The target is a bacterial toxin 24 domain-containing protein.

Target sequence: MEITQTKKGKRHQNRIPDKGEPNTTKWNKPGSTAKKYGKDGWVEKEFNKGHQGDKVPDVEKNDHIHDWKPNPHHPEGRPTRQEGRIPTKPDYKDFNL

Starting minibinder sequence: MPRYSYDEVSALAQDPERYPGVDEDTLRRLERSRRFFRRMAREMRGESDYRYDTYYNYYDNADYIVRRLRARLRRRARRRRDR

Computed backbone of the complex, before any changes:
Amino acid sequence: MEITQTKKGKRHQNRIPDKGEPNTTKWNKPGSTAKKYGKDGWVEKEFNKGHQGDKVPDVEKNDHIHDWKPNPHHPEGRPTRQEGRIPTKPDYKDFNL
Amino acid sequence: MPRYSYDEVSALAQDPERYPGVDEDTLRRLERSRRFFRRMAREMRGESDYRYDTYYNYYDNADYIVRRLRARLRRRARRRRDR
Repeated sequence: MEITQTKKGKRHQNRIPDKGEPNTTKWNKPGSTAKKYGKDGWVEKEFNKGHQGDKVPDVEKNDHIHDWKPNPHHPEGRPTRQEGRIPTKPDYKDFNL
Repeated sequence: MPRYSYDEVSALAQDPERYPGVDEDTLRRLERSRRFFRRMAREMRGESDYRYDTYYNYYDNADYIVRRLRARLRRRARRRRDR
């Protein structure tokens, strides 16, 4: 199997990590997705602009939020991403929108 | 053999102690879900960061549950040998 990293140093395209700087918000490069990190650095809330496509769930066709629920059962404490929901006014405030 | 859906895997990942009698069939179904989510994540790499992140999270939840349940089943098998 492959020993070295890929030829060009494989990277995920504008991916926002699930763990980041505590108490900050990070936007992807296109400005279409943001993750809000809690005090432990794990993502707590995710904002997305609507996606297009026949197989996109209805709630995800417009602005939507994914909550990330803490999961102490996970060996690393990695949270579980919930299904999308319609943003509230406080949600928009959280992302300075 | 049917896979578990994302919602089913997510629910199991959030409350692994709530499993009604886990058995080999449950483990096999979760392993199928894990393989499917990993494949989907690989296909989305370079295509959609959003969908890659989605399927990677699904894969990670499935993987951690598979590992937890496999260990539980191994413990049960050892206890049964003492009969």

All structures and binding outcomes here are computed, not measured.

Q: The starting design is the baseline. On its third helix, Asn57 rests against target Trp68 and hydrogen-bonds to the target's Arg81 backbone, while Asp60 hydrogen-bonds to target His74 and salt-bridges target Arg78. Predict the effect of N57Q with D60T on complex formation.

A: Complex formation is predicted to be disfavoured, and no reliable binding arrangement emerges. A longer amide may fit poorly and threonine cannot keep the salt bridge, so either change could be responsible.

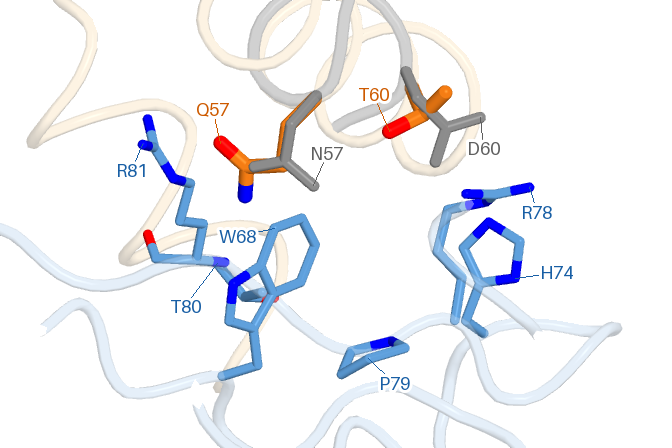
N57Q and D60T near target Trp68, His74, Arg78 and Arg81, with old side chains gray, new ones orange and target residues blue. Only one of the repeated predictions is pictured each time, with dashes for its possible hydrogen bonds; the text goes by what most predictions agree on, which may be fewer bonds.

Q: In the binder's third helix, Tyr50 touches target Asn48 and His51 and hydrogen-bonds to target Glu60, His64, His66 and Arg81. Binder Thr54 also bonds to that arginine, while Tyr56 has no lasting partner. Would the Y50L, T54D, Y56R variant hurt the binder's grip?

A: No, predicted binding holds about steady, and the baseline stays. The binder shifts: Leu50 meets target Thr33 and His51, Asp54 salt-bridges target Arg81, and Arg56 touches target Ile3. Both new charges also approach like charges, so gains and losses may cancel.

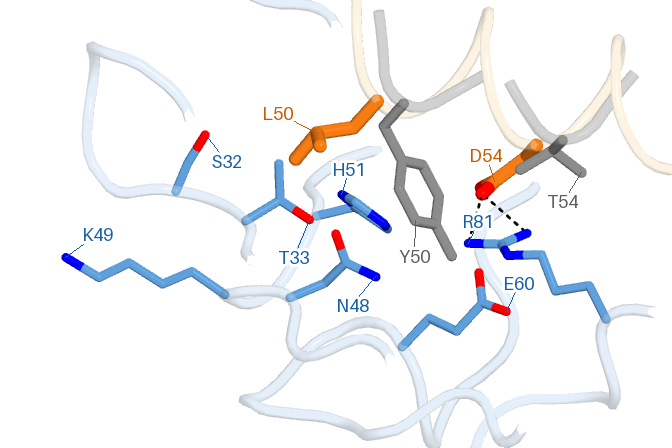
Y50L and T54D near target Thr33, His51, Glu60 and Arg81.

Q: Binder Asn61, in the third helix, only grazes target Thr80. Is N61S a gain-of-affinity substitution?

A: No, predicted affinity is essentially unchanged, and the change is set aside. Serine grazes the same residue, suggesting that this position contributes little.

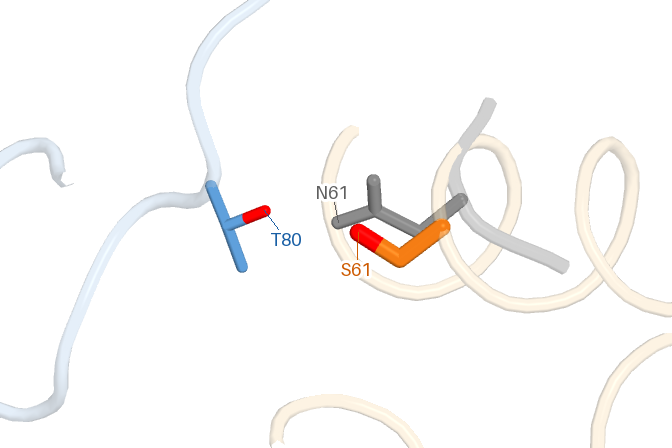
N61S beside target Thr80.

Q: Binder Thr54 bonds to target Arg81, and binder Asp60 to target His74 and Arg78. Does T54E with D60T strengthen the binder's hold?

A: No, modelled binding gets weaker, and the binder's placement becomes uncertain. Both steps containing D60T fare worse, hinting that the aspartate matters, though target Glu60 might also repel the new glutamate.

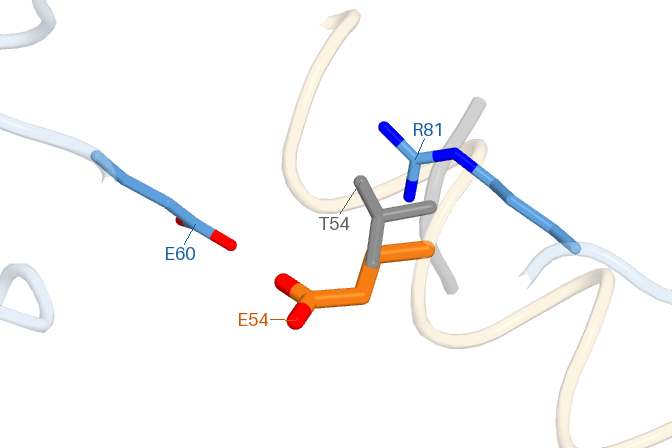
T54E near target Glu60 and Arg81.

Q: On the binder's first helix, Ser10 skims target Thr80, Arg81 and Gln82, and the Ala13 backbone bonds to target Asn71. On its third, Asp53 salt-bridges target Arg15 and Lys35. Sort S10D, A13E and D53L together into one bin: stronger binder, weaker binder or no change.

A: A weaker binder is predicted, with no dependable contacts to inspect. Removing an acid from beside positive target residues is a plausible cost, but the added acids may contribute.

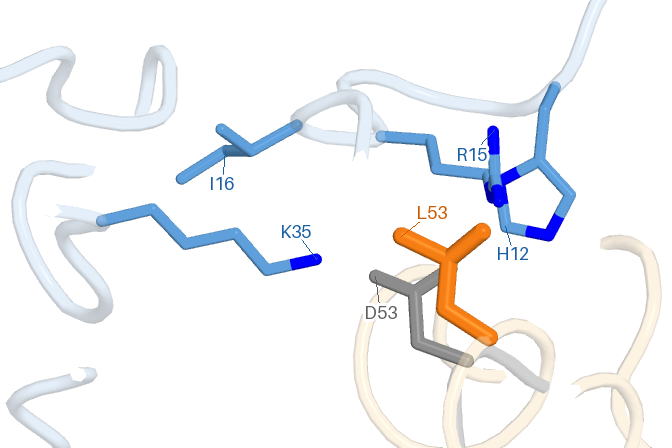
D53L, overlaid on the baseline's pose, near target Arg15 and Lys35.

Q: Binder Gln14, in the first helix, lies against target Lys69 and hydrogen-bonds to target Thr80. Binder Tyr52, in the third, leans on target Arg15. Predict how Q14G with Y52F affects complex formation.

A: It is predicted to be disfavoured, leaving no well-defined complex. Glycine removes side-chain contacts and may loosen the helix, a more drastic change than losing tyrosine's hydroxyl, although neither is tested alone.

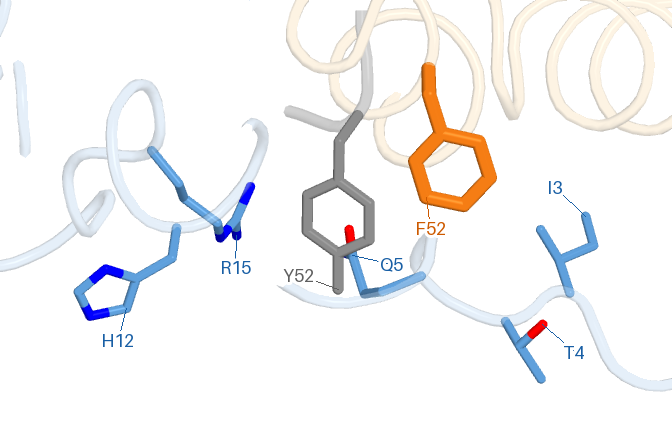
Y52F near target Ile3, His12 and Arg15.

Q: Along the binder's third helix, Arg51 brushes target Gln52 and Val56, Tyr52 contacts target Arg15, and Arg68 just reaches target His73. Would the R51A, Y52F, R68I variant hurt the grip?

A: Yes, it is expected to weaken binding, and the binder cannot be placed reliably. Y52F is shared with the previous step, but the contacts do not explain the loss.

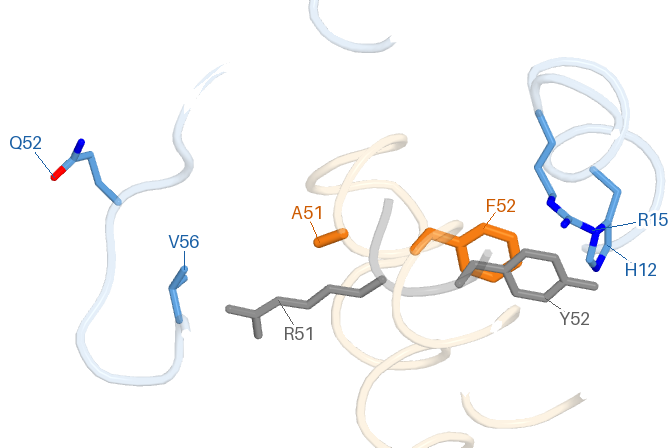
Y52F and R51A near target Arg15, Gln52 and Val56.

Q: Binder Asn57 sits against target Trp68 and bonds to the target's Arg81 backbone. Is N57L alone a gain-of-affinity substitution?

A: No, it reduces predicted affinity, and no convincing bound structure results. Leucine is similar in size but its side chain cannot hydrogen-bond, so this site probably needs polarity despite the neighbouring aromatic ring.

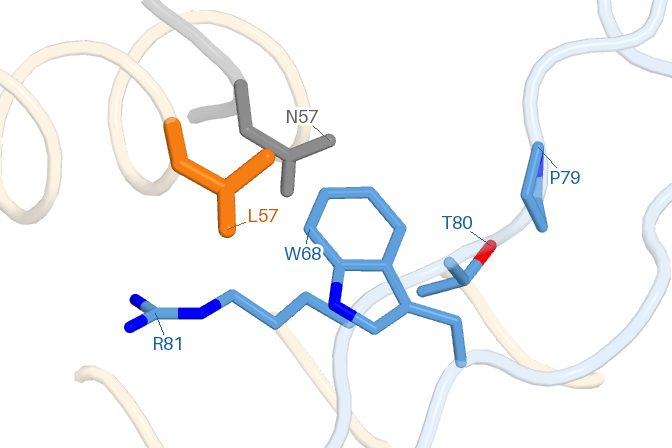
N57L near target Trp68 and Arg81.

Q: Binder Ala13 bonds through its backbone to target Asn71, Asn57 contacts target Trp68 and Arg81, and third-helix Tyr64 covers target His73, His74 and Pro75. Do A13N, N57D and Y64T strengthen the hold?

A: No, computed binding gets weaker, with the docking unresolved. Threonine probably cannot replace the ring's broad contact, and aspartate may be costly to bury beside tryptophan, but the effects cannot be separated.

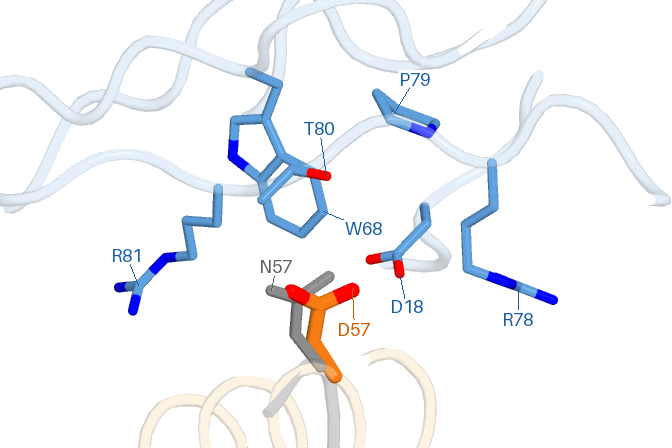
N57D, overlaid on the baseline's pose, near target Asp18, Trp68 and Arg78.

Q: Binder Asp7, on the first helix, sits close to the similarly charged target Glu83. Does D7R belong under stronger binder, weaker binder or no change?

A: Stronger binder, by prediction, and it becomes the baseline. Arg7 lies against target Glu83 and forms a salt bridge with it. Turning repulsion into attraction likely outweighs the hydrogen bonds that binder Tyr6 and Asn57 lose to the target's Arg81 backbone.

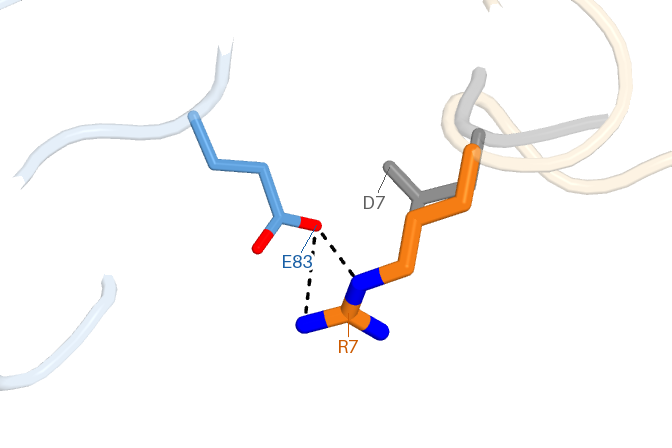
D7R beside target Glu83.

Q: Binder Gln14 now touches target Lys69 and bonds to target Thr80 and the Pro70 backbone. Binder Asn57 rests on target Trp68 and Arg81. Predict the effect of Q14W with N57Q on complex formation.

A: It is predicted to be strongly disfavoured, with no trustworthy placement. Tryptophan may be too bulky, and this second setback involving N57Q suggests, without proving, that the longer amide fits badly.

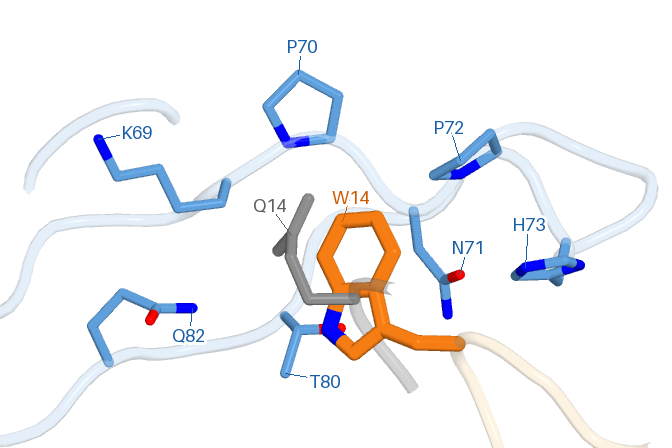
Q14W near target Lys69, Pro70, Thr80 and Gln82.

Q: In the baseline, binder Arg51 hydrogen-bonds to the backbone of target Gln52. Would the R51L variant hurt the grip?

A: No, binding is expected to hold about steady, and the baseline stays. Leu51 settles against target Val56, and Met40, in the binder's second helix, reaches target Lys55. Nonpolar contact apparently compensates for the lost hydrogen bond.

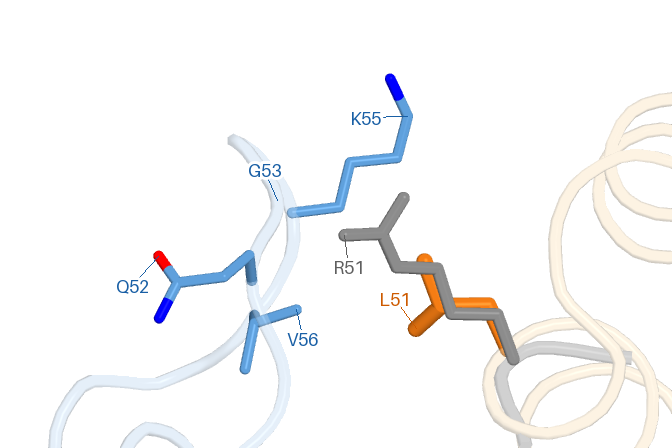
R51L near target Gln52, Lys55 and Val56.

Q: Binder Ser10 skims target Thr80, Gln14 engages target Lys69, Pro70 and Thr80, and Arg51 bonds to target Gln52. Do S10I, Q14M and R51L make a gain-of-affinity combination?

A: Yes, predicted affinity improves greatly, and all three enter the baseline. Ile10 meets target Gln82, Met14 lies along target Lys69 and Thr80 without glutamine's hydrogen bonds, and Leu51 contacts target Val56. Since R51L alone is about neutral, nonpolar packing from the first helix probably drives the gain, though its two changes cannot be credited separately.

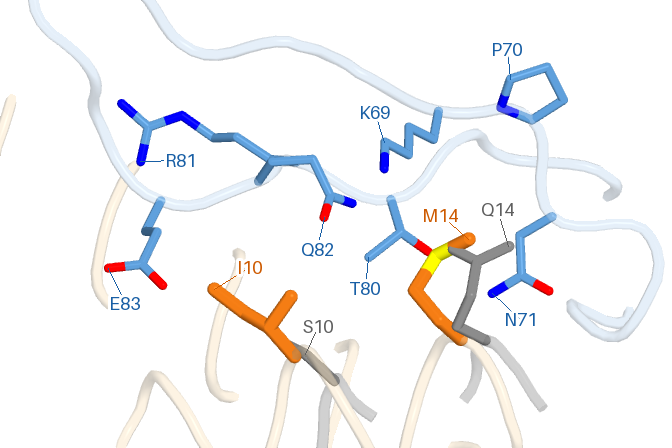
Q14M and S10I near target Lys69, Thr80 and Gln82.

Q: Binder Met14 rests on target Lys69 and Thr80. Binder Tyr64 hydrogen-bonds to target Asn71 and covers target His73, His74 and Pro75. Does M14N with Y64F strengthen the hold?

A: Yes, it strengthens modelled binding, and both changes carry forward. Asn14 hydrogen-bonds to target Gln82 and, through its backbone, to target Lys69. Phe64 keeps the ring contacts and now leans on target Asn71, while binder Asn57 and Asp60 gain polar contacts with target Arg78. The hydroxyl seems dispensable, and the rearranged polar contacts may explain the improvement.

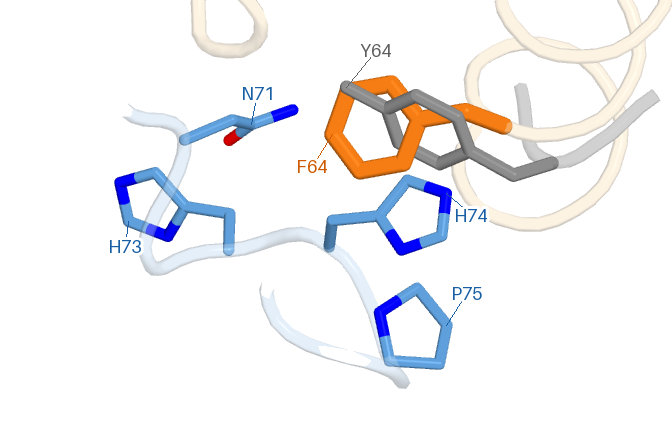
Y64F near target Asn71, His73, His74 and Pro75.

Q: Binder Thr54 bonds to target Arg81, Asn61 grazes target Thr80, and Asp82, in the binder's terminal loop, has no regular partner. Sort T54S, N61S and D82L together: stronger binder, weaker binder or no change?

A: A stronger binder is predicted, and it becomes the baseline. Ser54 keeps the hydrogen bond, Ser61 remains marginal and Leu82 finds no stable contact. Binder Asn14, Tyr50 and Leu51 gain packing, while Tyr50 loses its bond to target His66. These contacts offer no clear explanation for the gain.

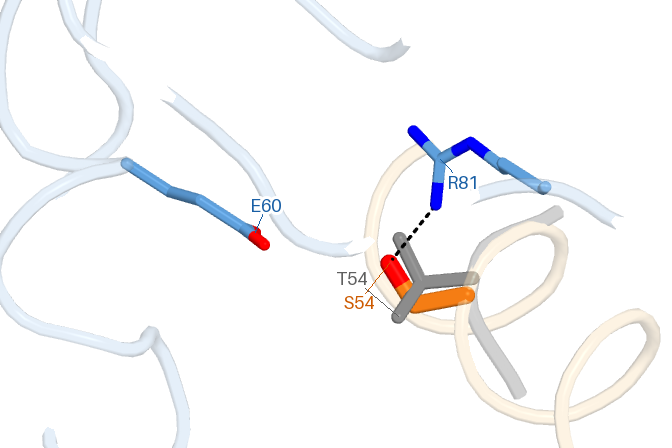
T54S near target Glu60 and Arg81.

Q: Binder Arg7 salt-bridges target Glu83, and binder Asn14 bonds to target Lys69 and Gln82. Predict the effect of R7P with N14E on complex formation.

A: It is predicted to be strongly disfavoured, so the baseline stays. Pro7 still touches target Glu83 but loses the salt bridge, and binder Asp60 loses its bond to target His74. Glu14 pairs with target Lys69 and still bonds to target Gln82, making proline, which also tends to disrupt helices, the likelier cause.

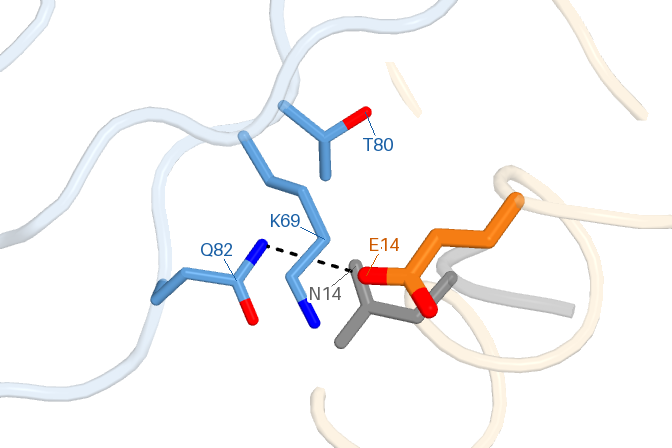
N14E near target Lys69, Thr80 and Gln82.

The best design carries D7R, S10I, Q14N, R51L, T54S, N61S, Y64F and D82L, and is predicted to bind far better than the start, with a confidently modelled interface.

Final sequence: MPRYSYREVIALANDPERYPGVDEDTLRRLERSRRFFRRMAREMRGESDYLYDSYYNYYDSADFIVRRLRARLRRRARRRRLR

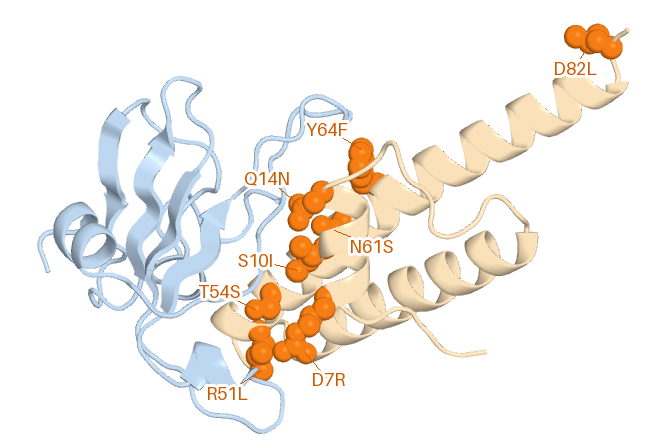
The whole final complex, with the target pale blue, the binder pale orange and side chains that differ from the start as orange spheres.

On the binder's first helix, the predictions favour a positive side chain at position 7, facing target Glu83. Combined changes also support a nonpolar residue at 10 against target Gln82 and a compact amide at 14 near target Lys69, where methionine is also accommodated.

On the third helix, the favoured design keeps Tyr50 among target His51, Glu60 and His64, and a small hydroxyl side chain at 54 for target Arg81, although replacing both is tolerated in one shifted pose. It places acids at 53 and 60 opposite target Arg15 and Arg78, asparagine at 57 against target Trp68, and an aromatic ring at 64 over target His73 and His74. Position 51 accepts arginine or leucine.

The clearest things to avoid are aspartate at binder position 7 and leucine at 57. With less certainty, because the changes come in groups, the predictions also discourage other replacements of Asn57, removing the acids at 53 or 60, losing the ring at 64, proline at 7, and glycine or tryptophan at 14.